A lysine stands out among the mostly uncharged residues of this binding site, a patch of strands and loops on a DUF2147 domain-containing protein from Alphaproteobacteria. The binder is a helical miniprotein of 78 residues.

Target sequence: MKTHTRLGRLALIAAIGLTNILPATASPEGTWEIESRDSRYAVSLCGDGTQLCAELIWLGNGADNEQNMPYLNTLLIDRASPTKPGEWQGKLHLFGQTADGTITQVSPDQITLRGCVALVLCKSYQMYRFAE

Starting binder: MSAEEFRELMEKLMEVLENGKNVKEIIYQFLPLFFDENEFMRRLYEEFLELREKVSPEEMKAFMEEKMQAYLEELEAQ

Co-folded model of the target and the binder:
Amino acid sequence: MKTHTRLGRLALIAAIGLTNILPATASPEGTWEIESRDSRYAVSLCGDGTQLCAELIWLGNGADNEQNMPYLNTLLIDRASPTKPGEWQGKLHLFGQTADGTITQVSPDQITLRGCVALVLCKSYQMYRFAE
Amino acid sequence: MSAEEFRELMEKLMEVLENGKNVKEIIYQFLPLFFDENEFMRRLYEEFLELREKVSPEEMKAFMEEKMQAYLEELEAQ
């Protein structure tokens, strides 16, 4: 019986949280809601398996209007490329237009989406994991 | 968005448009970033689309500055 591994965990009960902190490798995949709570996105790994896709899957709280509904079930992000752990870059597709996007998973339950035009005209959005 | 935040955004946009290059393309991509901030940005985008093929880049720049300045004054009056 390999009790060293189990005893190590038991002997580190006060540090069990350290052995469980590694969920920093948590997948970006799942359903995410924008901070304004009026749109939700299905985020997945796509393309070659390392790229990031995000599809607009829900509009509500006033955003389910004539101007926005044509974009329902279209991609906000199509195959953004990884640049470092937890970060992807690619084009953001907003109302038929594009911006330069950086997607950063800052925690298991929070993504920051940053869109820039002409390098310096930027806006950031927070997205939070949505429980279905 | 606060009046001060809007002023800074407007000034940054006008600076980017100063050289007159890609004016319409920049505005076309810029405005959708801010649709969640307020109804003004969405209304401005609709007006921009109406004028896009009818006015010069210089006329479009002037239009944008005029509309944004007027809205800034509304925000400051609140």

All structures and binding effects here are computed predictions, and experiments might show otherwise. Each candidate is built on and compared with the current lead, initially the starting binder.

## Candidate 1

P32A+E50A is expected to be a much stronger binder and becomes the current lead. In helix 2, Pro32 rests on target Gln97, whereas Ala32 also reaches Leu94 and Phe95. Neighbouring binder Leu33 gains target Leu94 and Cys116, although binder Tyr28 loses its hydrogen bond to Gln97. Removing proline may let the helix settle more closely. Position 50 makes no lasting contact, but neither substitution is tested alone.

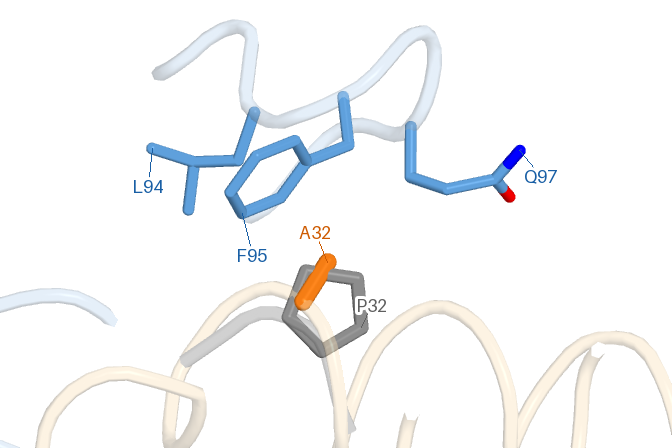
P32A beside target Leu94, Phe95 and Gln97, with the old side chain gray, the new one orange and target residues blue. These views use one predicted model apiece and draw its polar contacts as dashes; some don't hold up in repeat predictions, and the text doesn't count them.

## Candidate 2

L13F+Y28I+D36N+Y45V gives a much weaker predicted binder. Phe13 and Ile28 keep their predecessors' contacts with target Leu121 and Gln97. Asn36 removes a negative charge near target Asp38 but gives up a hydrogen bond to target Ser36, while Val45 no longer grazes target Phe95. No single cause stands out.

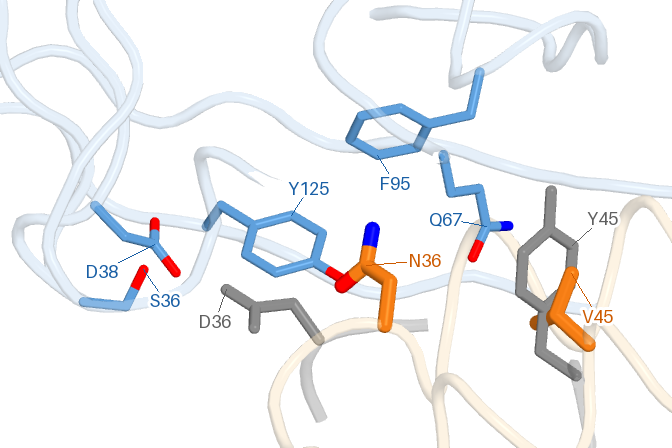
D36N+Y45V near target Ser36, Asp38, Gln67, Phe95 and Tyr125.

## Candidate 3

With K12R+E37R, a much weaker binder is expected. Arg12 adds a hydrogen bond to the backbone of target Val120, but Arg37 forfeits the salt bridge between binder Glu37 and target Lys123. Putting a positive charge beside that lysine probably outweighs the gain.

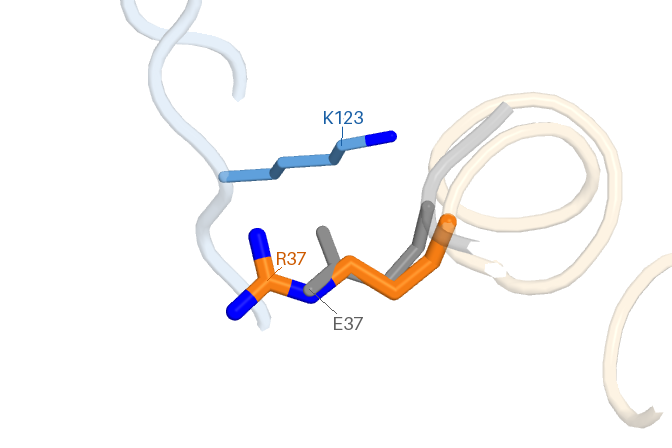
E37R opposite target Lys123.

## Candidate 4

D36G+E46Q is expected to be a stronger binder and takes over as the current lead. Gly36 removes the acid near target Asp38 and forms a backbone hydrogen bond to target Tyr125. In helix 3, Gln46 brushes target Asn65 and Gln67, and binder Leu49 gains Gln67. Less repulsion and a closer backbone approach may both help, though the substitutions are not separated.

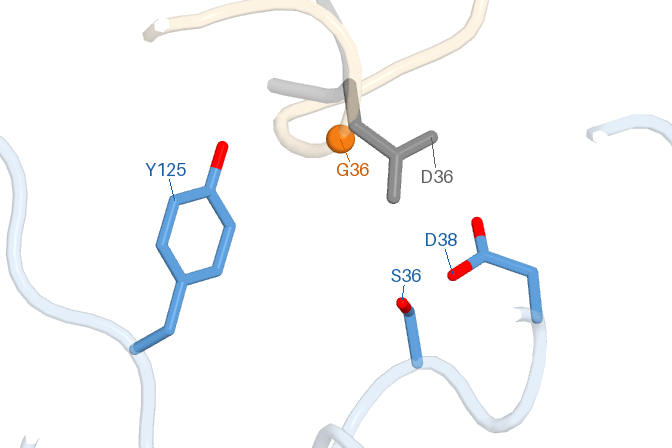
D36G among target Ser36, Asp38 and Tyr125.

## Candidate 5

Y28M+R42G leaves predicted binding about the same and is not kept. Methionine lies against target Gln97 as tyrosine does, and Gly42 drops only a marginal contact with target Asp38. New packing on target Phe95 may offset the loss of binder Gly36's hydrogen bond.

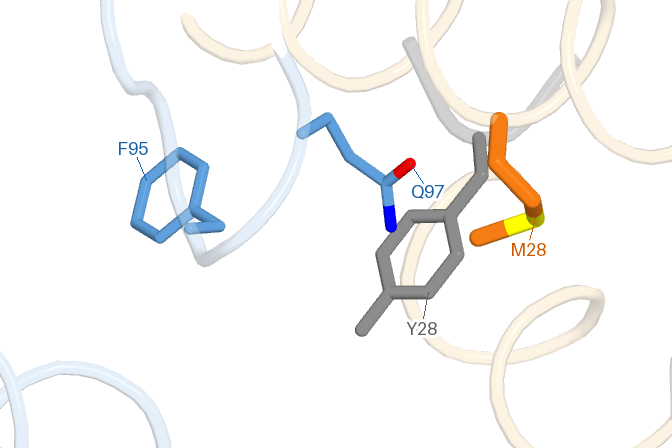
Y28M beside target Phe95 and Gln97.

## Candidate 6

For M10F+F35V, the expectation is a comparable binder, so the current lead stays. Position 10 remains off the interface, while position 35 trades target Ala63 for Phe95. Again, a new contact with Phe95 coincides with losing binder Gly36's hydrogen bond.

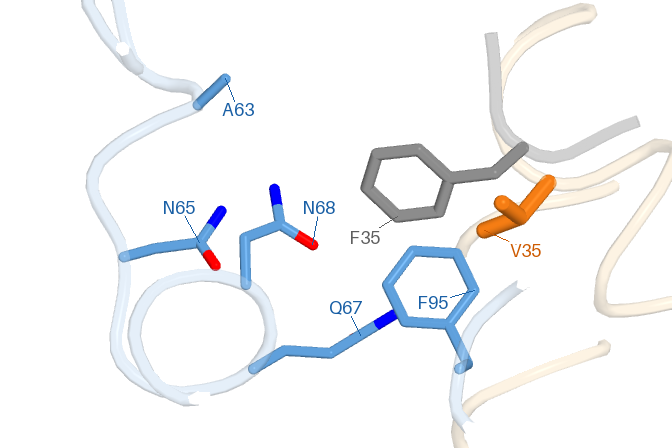
F35V near target Ala63, Gln67 and Phe95.

## Candidate 7

N22D+Y28M is expected to bind about as well as the current lead and is set aside. Loop position 22 stays clear of the target, and Met28 again covers target Gln97, suggesting that this contact needs no ring. A new hydrogen bond from binder Tyr45 to the backbone of target Phe95 brings no evident benefit.

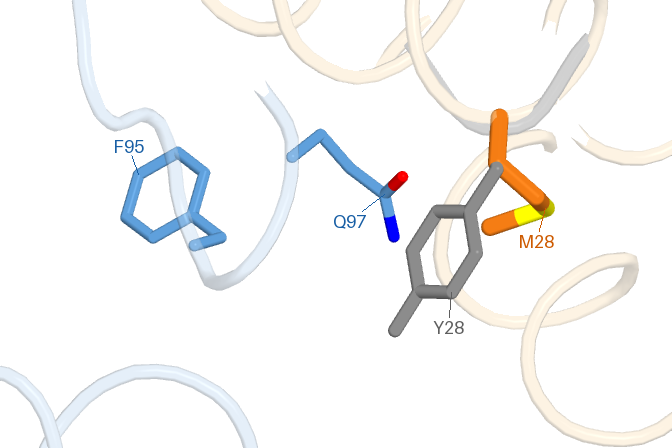
Y28M with target Phe95 and Gln97.

## Candidate 8

A32P+F35I+G36N+L49M is predicted to be a weaker binder. With proline back, binder Leu33 loses target Leu94 and Cys116, reversing its gains in candidate 1. Asn36 hydrogen-bonds to target Asn68 in place of the backbone link to Tyr125, and Met49 leaves target Gln67. Ile35's packing on target Gln67 and Phe95 apparently cannot compensate.

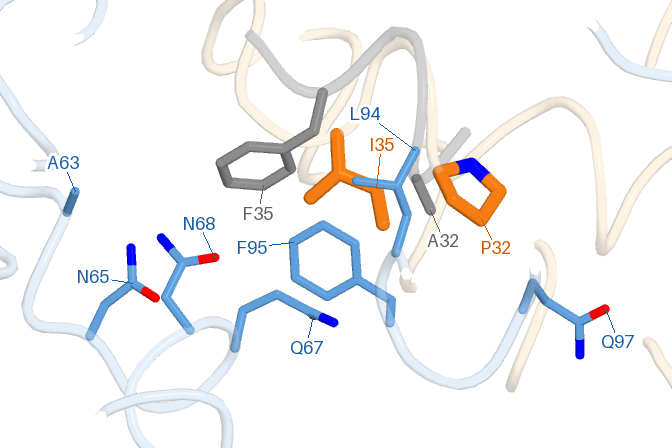
A32P+F35I near target Gln67, Leu94, Phe95 and Gln97.

## Candidate 9

From L13Y+A32L comes a much weaker predicted binder. The more polar Tyr13 only skims target Leu121, where leucine sits snugly. Binder positions 32 and 33 both lose target Leu94, and Gly36 loses its hydrogen bond, suggesting that the larger Leu32 displaces helix 2.

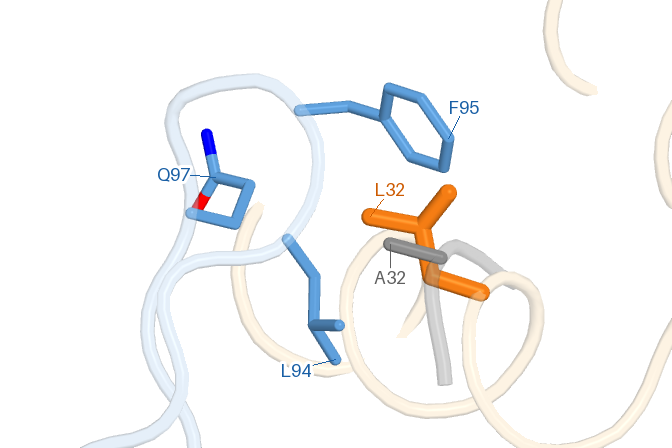
A32L beside target Leu94, Phe95 and Gln97.

## Candidate 10

K12H+L33F+F34R+G36Y is expected to be a far weaker binder, and it cannot be placed reliably on the target. In the current lead, Leu33 nestles among target Leu94, Gly115, Cys116, Val117 and Lys123, while Phe34 covers target Cys122 and Lys123. Added bulk and charge plausibly disrupt this fit.

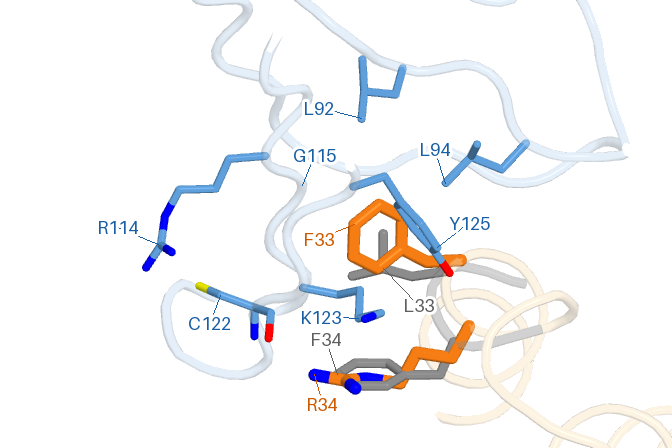
L33F+F34R laid onto the earlier design's pose, near target Leu94, Cys122, Lys123 and Tyr125.

## Candidate 11

With I26Q+L33Y, predicted binding is far weaker and the binding geometry uncertain. Ile26 only grazes target Val117 and Leu121, so the likelier cause is forcing a large, hydroxyl-bearing ring into the space that binder Leu33 fills.

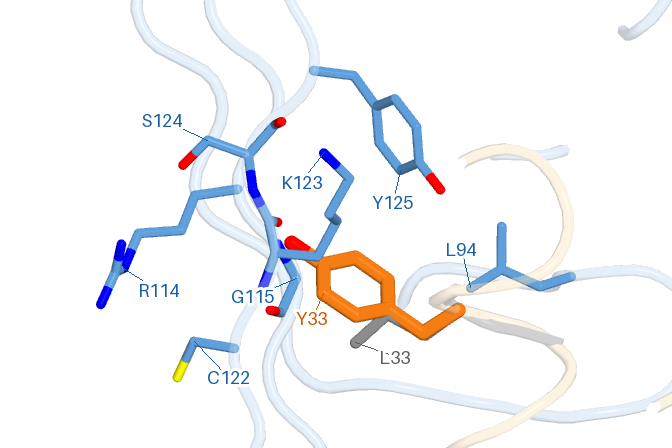
L33Y overlaid on the earlier design's pose, near target Leu94, Gly115, Lys123 and Tyr125.

## Candidate 12

I26M+F30L is expected to be a weaker binder. Met26 reaches target Ala118 and Leu30 retains target Leu121, but binder Leu33 loses Val117 and binder Leu49 loses Gln67. The smaller side chain at position 30 may support helix 2 less well.

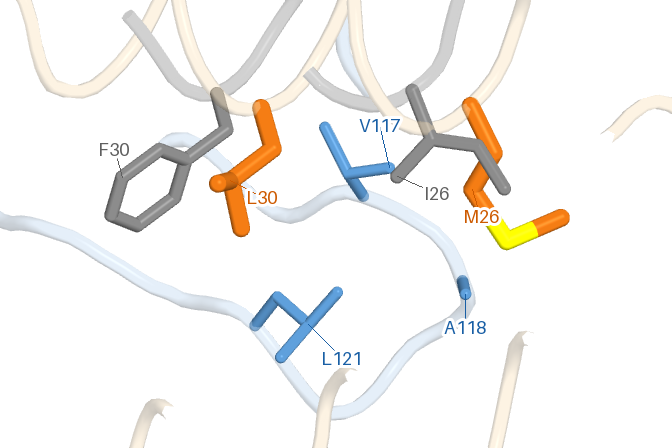
I26M+F30L beside target Val117, Ala118 and Leu121.

## Candidate 13

L9Y+L13F+Y28T+L49S yields a much weaker predicted binder. Tyr9 gains a hydrogen bond to the backbone of target Cys122, yet binder Phe30, Leu33 and Phe34 lose target Leu121, Leu94 and Cys122, respectively. Ser49 also falls short of target Gln67. Larger rings on helix 1 may push helix 2 out of place.

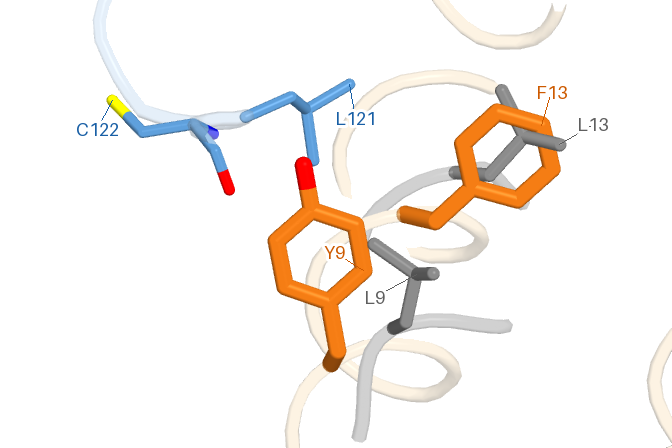
L9Y+L13F beside target Leu121 and Cys122.

## Candidate 14

For V16L+Q29M+E37W+Q46G, much weaker binding is predicted. Leu16 adds target Val120 and Met29 adds target Gln97, while Gly46 loses only light contacts. Trp37 still lies against target Lys123 but cannot form the salt bridge, a loss shared with candidate 3 and a plausible cause.

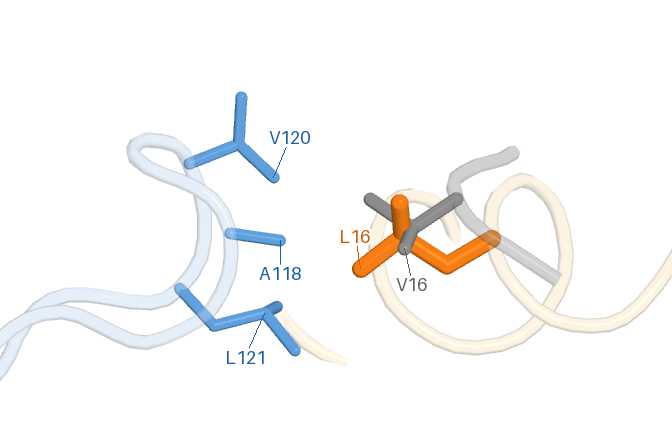
V16L near target Ala118, Val120 and Leu121.

## Candidate 15

E25Y+Q29N+L33I+F34Q is expected to be a much weaker binder, with no dependable placement. Isoleucine branches closer to the backbone than Leu33, and Gln34 removes the ring covering target Cys122 and Lys123. Either could spoil the fit, as could shortening binder Gln29 beside target Val117.

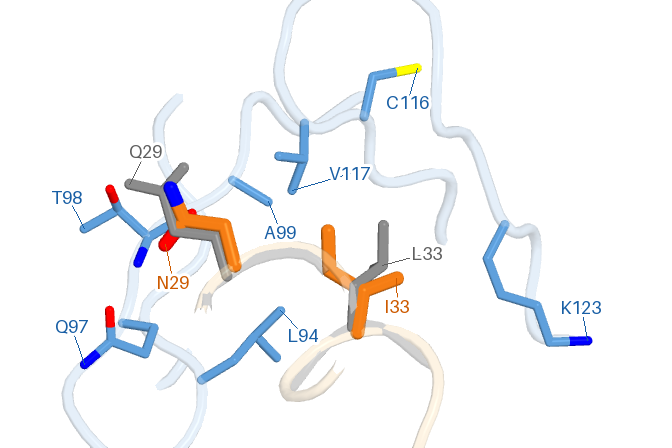
Q29N+L33I laid onto the earlier design's pose, near target Leu94, Gln97, Cys116 and Val117.

## Candidate 16

F35K+G36E makes for a much weaker predicted binder. Lys35 reaches target Phe95, but Glu36 returns an acid to the vicinity of target Asp38 and loses the backbone bond to Tyr125. Binder Leu33 also slips from target Cys116 and Val117. Charge repulsion would be consistent with candidate 4.

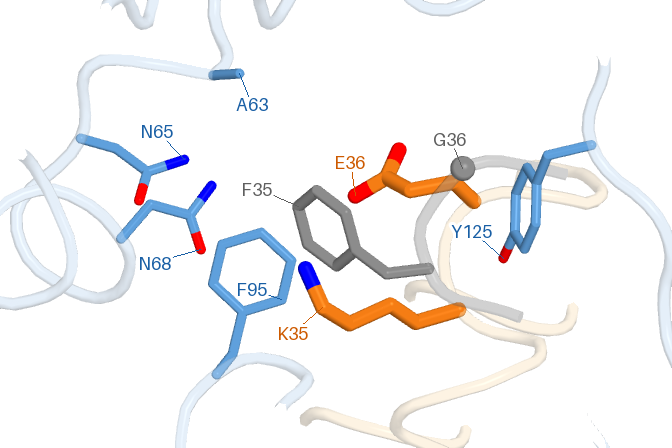
F35K+G36E near target Ala63, Asn68, Phe95 and Tyr125.

## Candidate 17

With K12R+A32S+E37Y+Q46E, a far weaker binder is expected. No trustworthy pose emerges, so the new contacts are unknown. Tyr37 removes the charge that pairs with target Lys123, and Ser32 brings a hydroxyl where alanine meets target Leu94; both may contribute.

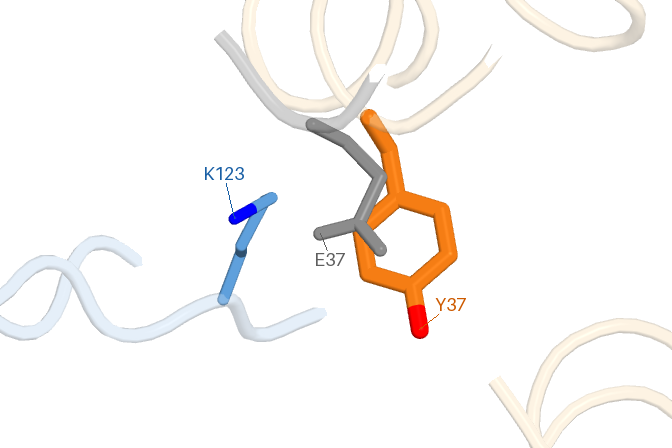
E37Y with target Lys123.

## Candidate 18

N22D+R43S+Y45F+R52K is expected to be a stronger binder and becomes the current lead. Of these positions, only 45 touches the target: tyrosine meets Gln67, whereas phenylalanine also reaches Phe95. Binder Ala32 and Phe35 join it on Phe95, and Phe35 gains Gln67 as binder Leu49 loses it. Dropping the hydroxyl may favor this hydrophobic cluster, although Y45F is not tested alone.

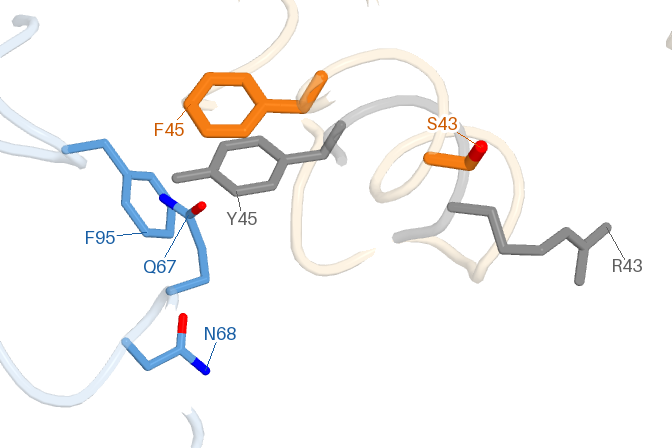
R43S+Y45F with target Gln67, Asn68 and Phe95.

## The final design

Candidate 18 is the best overall and is expected to be a much stronger binder than the start. It carries N22D+P32A+D36G+R43S+Y45F+E46Q+E50A+R52K.

Final sequence: MSAEEFRELMEKLMEVLENGKDVKEIIYQFLALFFGENEFMRSLFQEFLALKEKVSPEEMKAFMEEKMQAYLEELEAQ

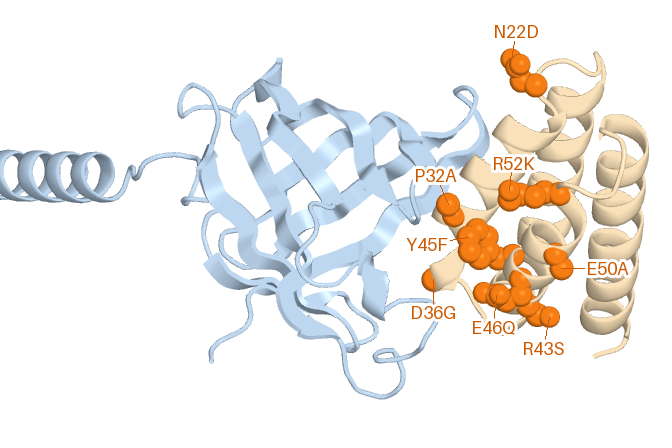
The final complex, with the target pale blue, the binder pale orange and side chains that differ from the start as orange spheres.

## What this target wants

The predictions favor an interface carried by binder helix 2. Leu33 fills the space between target Leu94 and the Gly115–Val117 strand, with a small alanine at position 32 beside it. The backbones of binder Leu33 and Gly36 hydrogen-bond to target Tyr125, while Phe34 and an acidic Glu37 meet target Lys123.

On one flank, hydrophobic binder Leu13 and Phe30 cover target Leu121, and Val16 meets target Ala118. On the other, binder Phe35 and Phe45 gather around target Phe95, and Gln46 hydrogen-bonds to target Gln67. Binder positions 28 and 35 appear more tolerant, accepting methionine and valine, respectively.

The predictions disfavor replacing Leu33 or Phe34, proline or bulk at position 32, an acid at 36, loss of the acid at 37, and aromatic rings at 13. Because every candidate combines substitutions, each of these preferences remains an inference.